The target is bacterial acireductone dioxygenase.

Target sequence: MSHLTVYLENDARRPELSTSDPDLMAGHLAHVGIMFERWTADTPLPASADGEAVLAAYAQPVEALKAARRFRAVDVVRVTPATEGVAALRAKFLDEHTHDEDEARFFVEGAGAFYIHLDRRVLRVVCEAGDLLSIPAGTPHWFDMGPRPRFTTIRFFTRPDGWIASPTGDTIAARFPLFEPATVDAA

Starting minibinder sequence: MSEEVRRLVERVVEVARRYGLDRLFLYISLNKTIEPERFEHPDFIIVAYSFGDQLIIYVKRKR

Backbone model:
Amino acid sequence: MSHLTVYLENDARRPELSTSDPDLMAGHLAHVGIMFERWTADTPLPASADGEAVLAAYAQPVEALKAARRFRAVDVVRVTPATEGVAALRAKFLDEHTHDEDEARFFVEGAGAFYIHLDRRVLRVVCEAGDLLSIPAGTPHWFDMGPRPRFTTIRFFTRPDGWIASPTGDTIAARFPLFEPATVDAA
Amino acid sequence: MSEEVRRLVERVVEVARRYGLDRLFLYISLNKTIEPERFEHPDFIIVAYSFGDQLIIYVKRKR
């Protein structure tokens, strides 16, 4: 289930807010300049689907988003627990960083957690299938795919070289709860 | 929900409609906590809720 938890940056133990209501999530995130929208992601994808198959299956929303947001390029990221080097990949994304353009991502399968560090807060956004999230350029953040990730996202770019990550050097990510989807499912 | 908040929501929606806005939010200082509430509208998603000591009113045009 999509979920927003807001923490003060120096207090990862006591959230200021916790909600799974997508409209409350969108309102809170919009207040701090982060776009969050619910779209439809109900087209089944075979396990063997490649990036072209994913883009073909979601062509309508992809074209709509490209037109509405002036995106020039898209690609697909699919990760499963069988993906080689998953633990190393997870560790890489857990490092706080920025990009020099907006990070726009549409989840078509599975889930992941974005942690967005701004306004003296960390906003933990659990995204699931149907969620569209855009984090403004220059916003410090990190991403946790979980210990057994299974997700498919369509990423949107304004430049052909994609998102270039710049580490902040801040170790804040280690102070916040990890993403553990089995715990989310049990709730 | 107070009638004061309802009237404010109605005015915010009118601004969004009049100027063709896709999204609008208000961030207002208040002395009290207000439970989250949705407002029905054919053309907009509308939510009002408290965050800290402030009221947030979020209005977004339906797709």
């Amino acid at each position: 289930m999509s979920h927003l938890t807001v923490y003060l940056e120096n207090d990862a133990r006591r959230p200021e807010l916790s909600t799974s209501d997508p409209d409350l999530m969108a309102g809170h995130l919009a207040h701090v300049g982060i776009m969050f929208e619910r779209w439809t992601a109900d087209t089944p994808l075979p396990a063997s689907a490649d990036g072209e198959a994913v883009l073909a299956a979601y062509a309508q929303p992809v074209e709509a988003l490209k037109a509405a947001r002036r995106f020039r390029a898209v690609d697909v990221v699919r990760v499963t627990p069988a993906t080689e080097g998953v633990a190393a990949l997870r560790a890489k994304f857990l490092d706080e960083h920025t990009h020099d353009e907006d990070e726009a991502r549409f989840f078509v399968e599975g889930a992941g957690a974005f942690y967005i560090h701004l306004d003296r807060r960390v906003l933990r956004v659990v995204c699931e299938a149907g969620d569209l999230l855009s984090i403004p350029a220059g916003t410090p953040h990190w991403f946790d795919m979980g210990p057994r990730p299974r997700f498919t996202t369509i990423r949107f770019f304004t430049r052909p070289d994609g998102w270039i990550a710049s580490p902040t050097g801040d170790t804040i990510a280690a102070r916040f709860p990890l993403f553990e989807p089995a715990t989310v499912d049990a709730a | 929900m107070s009638e004061e908040v309802r009237r404010l929501v109605e005015r915010v929606v009118e601004v969004a409609r009049r100027y063709g806005l896709d999204r609008l939010f208000l961030y207002i200082s208040l002395n009290k906590t207000i439970e989250p509430e949705r407002f029905e509208h054919p053309d907009f998603i509308i939510v009002a809720y408290s965050f800290g000591d402030q009221l947030i009113i979020y209005v977004k045009r339906k797709r």

All structures here are modeled, and every effect on binding is a prediction drawn from them, not a measurement.

Round 1 introduces R38N, in the binder's second strand, and R63H, at its C-terminus. Swapped into the starting design, these mutations are predicted to impair binding. Both remove a positive charge, but neither design docks reliably, so contacts offer no explanation. The starting design remains the running best.

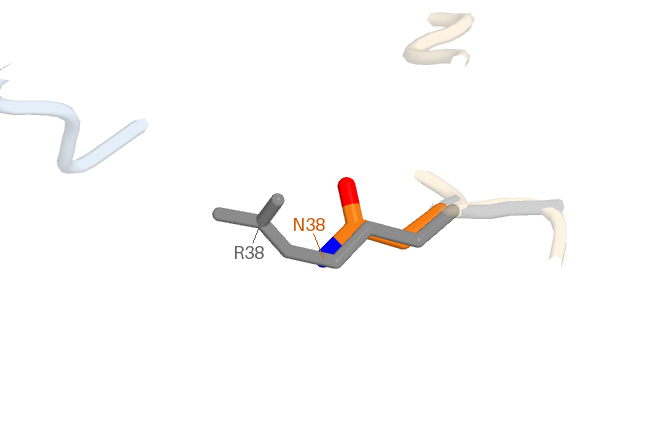
R38N, with the old binder overlaid on the new pose and no target residue close enough to draw; close-ups show old side chains in gray, new ones in orange and target residues in blue. Only one of the repeated predictions is pictured each time, with dashes for its possible hydrogen bonds; the text counts only contacts that most of the models share.

In round 2, the F25Y/Y27I variant shows reduced predicted binding. On the first strand, one ring gains a hydroxyl and another gives way to a branched aliphatic side chain. Placement on the target stays uncertain, and the pair is dropped.

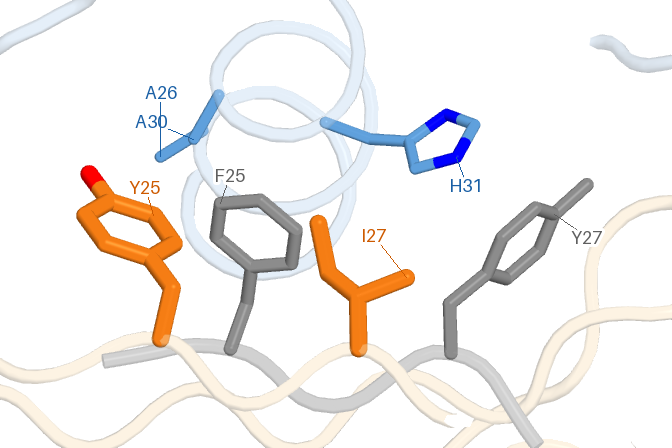
F25Y and Y27I with target A26, A30 and H31.

Round 3 assesses Y49T with F51S; the variant is predicted to bind less strongly than the running best. Two third-strand aromatics become small polar residues, which may leave less surface to bury, though no dependable pose supports this inference.

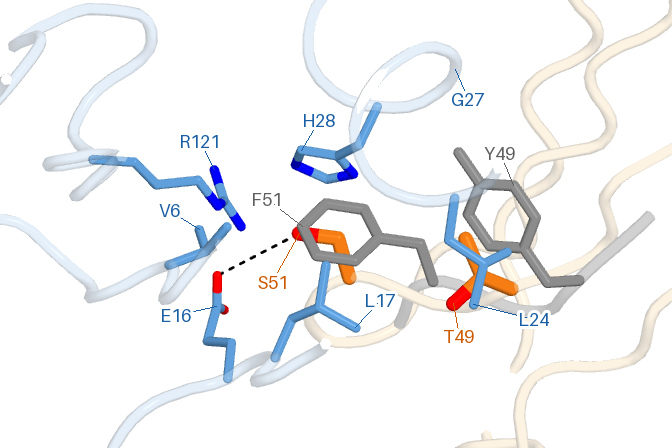
Y49T and F51S with target V6, E16, L17, L24, G27, H28 and R121.

The binder bearing R23V and I56K, in round 4, is expected to stick to the target worse than the running best. The first strand loses a charge and the fourth gains one, with the binding mode still unresolved.

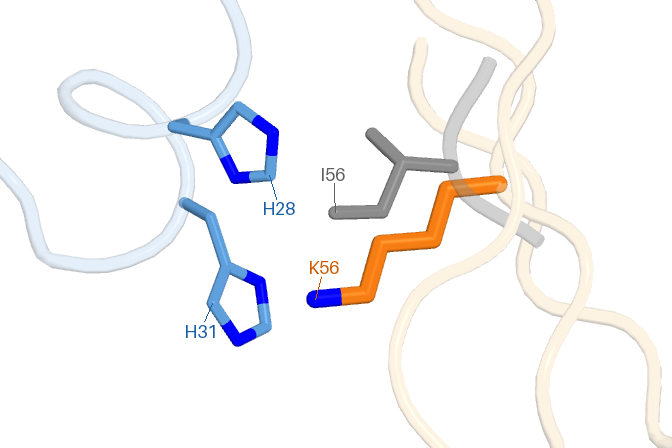
I56K with target H28 and H31.

In round 5, the computed effect of R38F and F51Q on binding is a reduction. The second strand trades a charge for a ring, and the third a ring for an amide. Again there are no trustworthy contacts to compare.

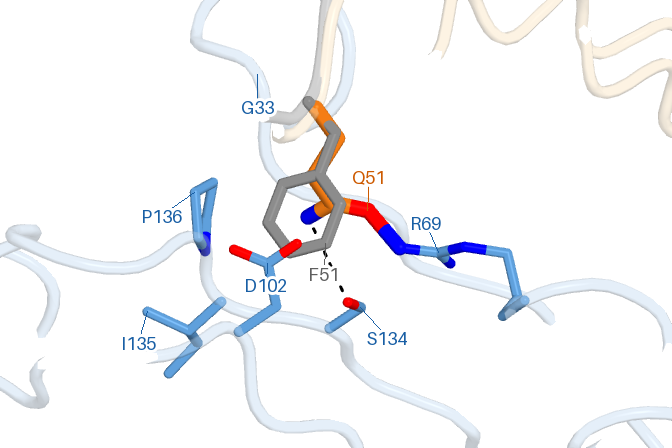
F51Q, with the old binder overlaid on the new pose, near target G33, R69, D102, S134, I135 and P136.

Swapped into the running best in round 6, I56K and K60R weaken modeled binding without settling the pose. K60R conserves charge, whereas I56K puts a charge at a hydrophobic position of the fourth strand. Lysine 56 appears in two weaker variants, although never alone.

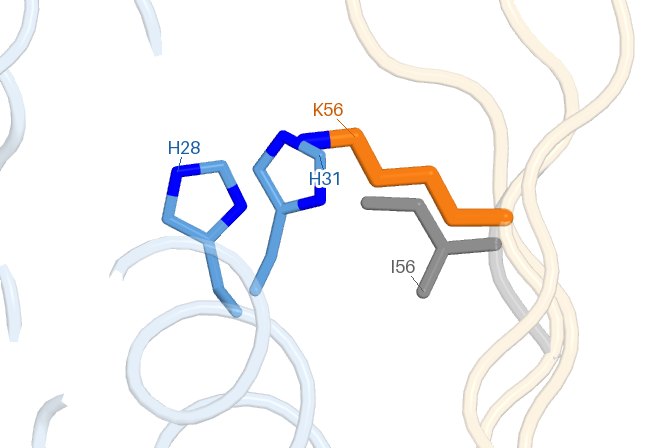
I56K beside target H28 and H31.

The R23H/Y58P variant of round 7 shows lower predicted binding. Proline lacks a backbone NH and could disturb the fourth strand, but the docking is too uncertain to assign a cause.

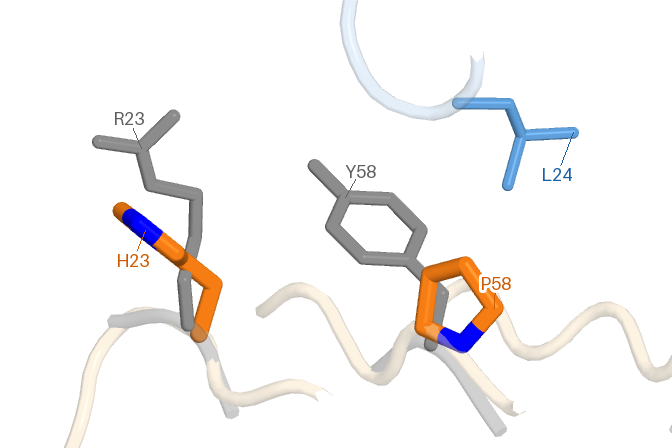
R23H and Y58P, with the old binder overlaid on the new pose, near target L24.

Round 8 tests Y27F with Y58E, and the variant is computed to bind less strongly than the running best. The first strand loses a hydroxyl and the fourth exchanges a ring for a carboxylate. No clear interface emerges.

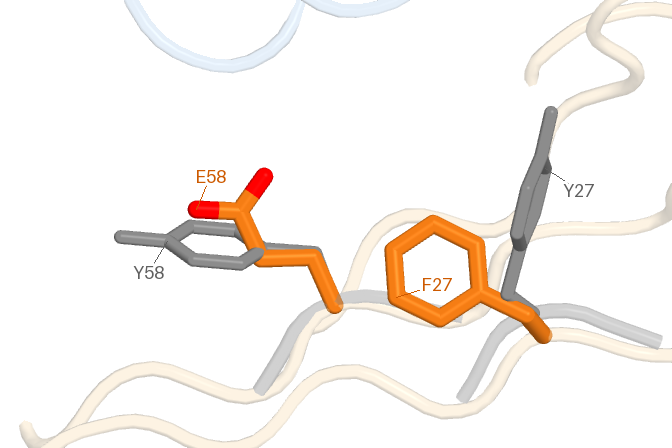
Y27F and Y58E, with the old binder overlaid on the new pose and no target residue within drawing range.

With F51H and Y58N, in round 9, the binder is predicted to hold the target worse than the running best. Both mutations make aromatic strand positions more polar, and the complex remains ill defined. The starting design is still unchanged.

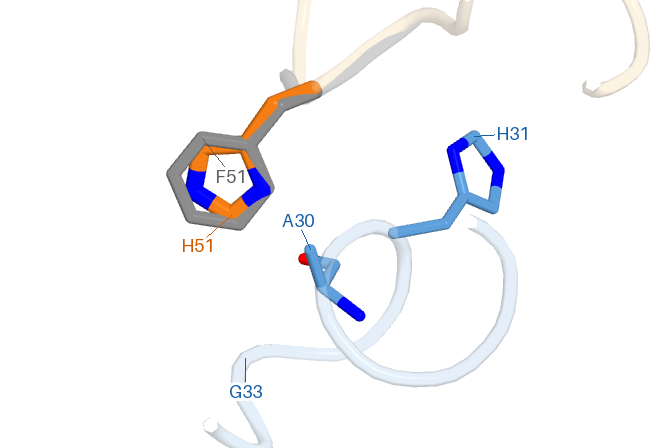
F51H, with the old binder overlaid on the new pose, near target A30, H31 and G33.

In round 10, the predicted effect of V47I and F51L on binding is a large improvement. The binder now adopts a well-defined pose, with both third-strand residues at the interface. I47, one carbon larger than valine, rests against D23 and L24 of a target helix. L51 lies against target V6, E16 and R121, all on strands, and the helical H28.

Aliphatic side chains plausibly suit these spots because they can cover both hydrophobic residues and the nonpolar portions of charged ones. The round does not separate the two contributions, and both mutations pass into the new running best.

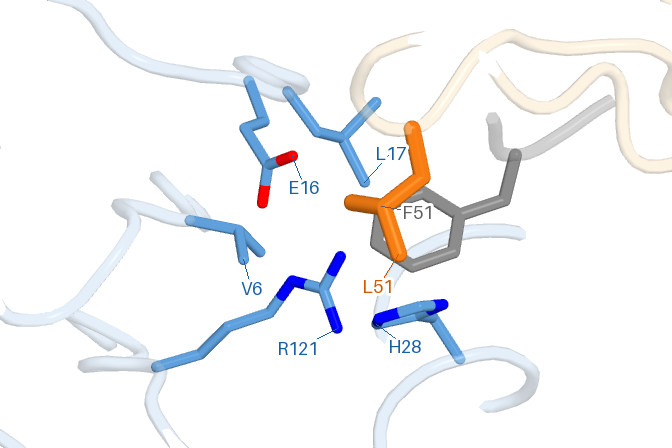
F51L with target V6, E16, L17, H28 and R121.

Introduced into this running best in round 11, R38L and G52T severely impair predicted binding. Beforehand, binder R38 forms salt bridges with target D21 and D23, and the backbone of binder G52, in a loop, hydrogen-bonds to target E16. Afterward, the binder has no reliable pose. Leucine cannot pair with aspartates, and threonine may resist a turn that glycine adopts easily. Either could account for the loss, and neither is kept.

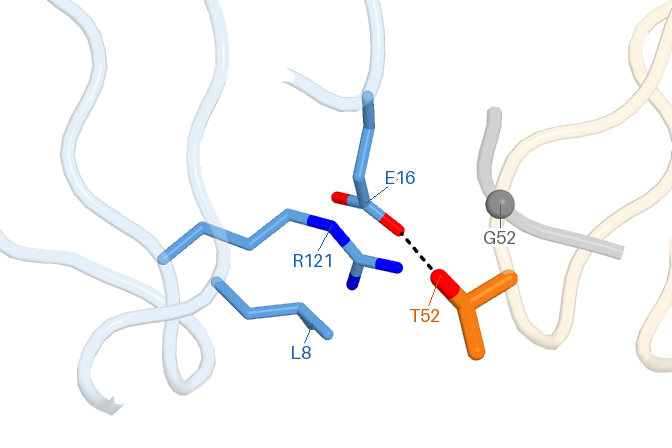
G52T with target L8, E16 and R121.

In round 12, the R23K/L51F variant shows reduced modeled binding. Binder K23, like the arginine before it, only grazes target A30. F51 meets the same four target residues as L51, but the neighboring G52 loses its hydrogen bond to target E16, perhaps because the bulkier ring displaces the loop. The pose survives the return of phenylalanine, hinting that I47 helps establish it, although R23K complicates the comparison. The running best retains R23 and L51.

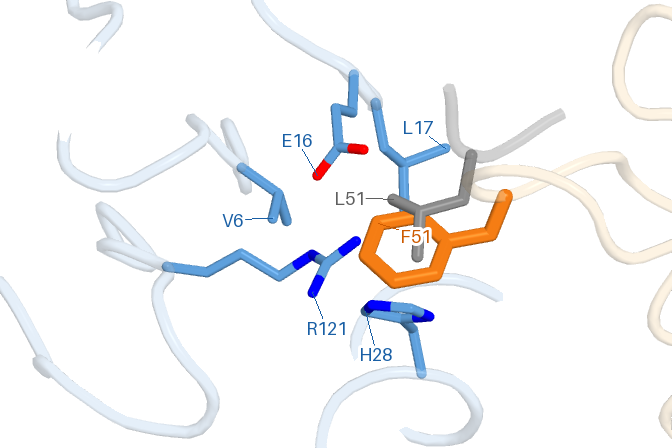
L51F with target V6, E16, L17, H28 and R121.

Round 13 assesses M1L with Y27D; the variant is predicted to bind more strongly than the running best. The binder's N-terminal residue makes no lasting target contact in either form. Binder D27 touches and hydrogen-bonds to target H31, as the tyrosine did, while binder Q54 gains a hydrogen bond to target R121. A carboxylate is a good partner for histidine, and the added bond may help, but the contacts do not reveal which mutation is responsible. Both are carried forward.

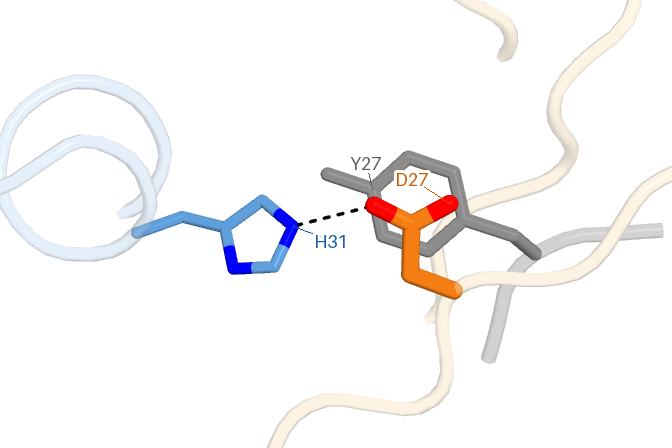
Y27D with target H31.

The binder bearing R23F and R38Y, in round 14, is expected to stick far worse than the running best. F23 loses the arginine's marginal contact with target A30. Y38 touches and hydrogen-bonds to target D21, but the salt bridges to D21 and D23 are gone. Binder Q54 also loses its bond to target R121, although binder I56 now reaches target H31. A neutral hydroxyl is probably a poor substitute for a positive charge beside two aspartates, and the pair is discarded.

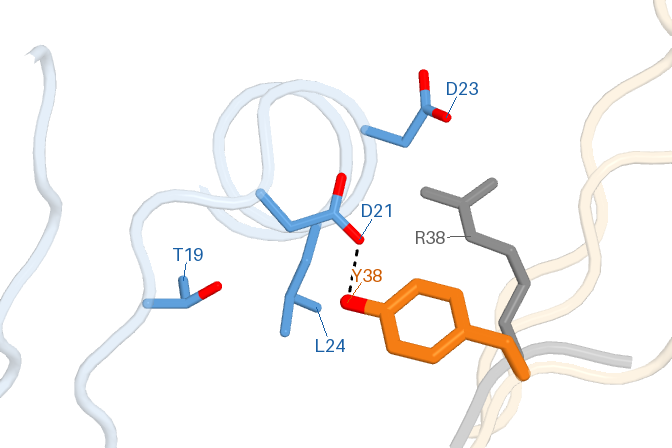
R38Y with target T19, D21, D23 and L24.

In round 15, the computed effect of R38Q and G52D on binding is a large reduction. The defined pose disappears, along with the R38 salt bridges and the G52 backbone bond. Glutamine offers target D21 and D23 no charge, and aspartate at binder position 52 may repel target E16 or strain the loop. The two effects cannot be separated.

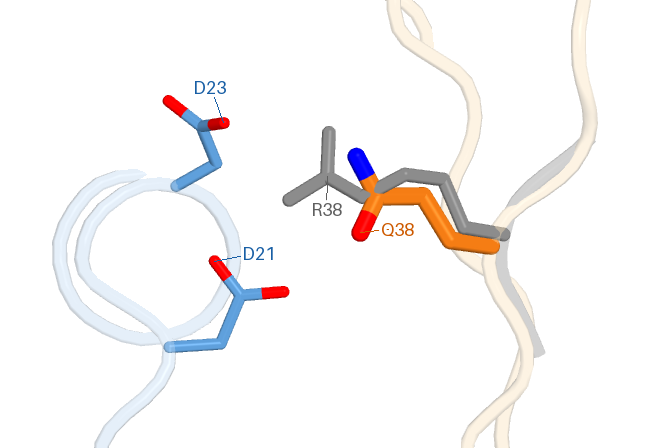
R38Q, with the variant overlaid on the earlier design's pose, near target D21 and D23.

The best design overall is that of round 13, carrying M1L, Y27D, V47I and F51L. It has a confidently modeled interface and far better predicted binding than the start.

Final sequence: LSEEVRRLVERVVEVARRYGLDRLFLDISLNKTIEPERFEHPDFIIIAYSLGDQLIIYVKRKR

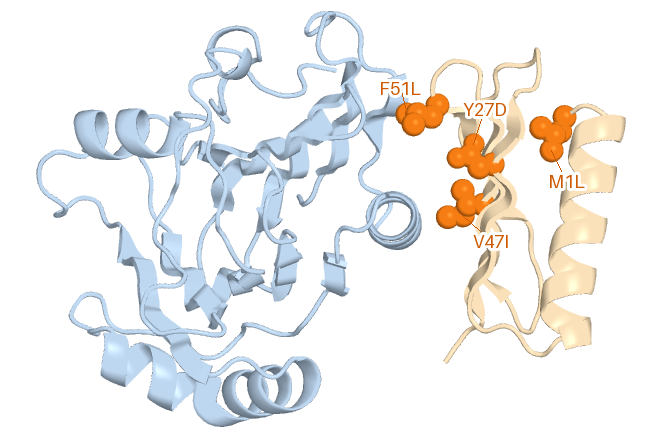
The final complex, with the target in pale blue, the binder in pale orange and side chains that differ from the start as orange spheres.

The predictions favor a binder that lays hydrophobic strand residues along the target's helix and adjoining strands. I47 covers target D23 and L24, L51 covers target V6, E16 and R121, and Y49 sits against target L17, L24 and H28, hydrogen-bonding to the last. Binder F25, P36, I45 and Y58 extend the packing along the helix, though their individual importance is untested.

Around this core, the models favor arginine at binder position 38, facing target D21 and D23, and glycine at 52, bonded through its backbone to target E16. They also favor hydrogen-bonding side chains toward target H31 and R121, here binder D27 and Q54. They argue against neutral residues at 38, threonine or aspartate at 52, and phenylalanine in place of leucine at 51, with the caveat that every one of these mutations is tested alongside another.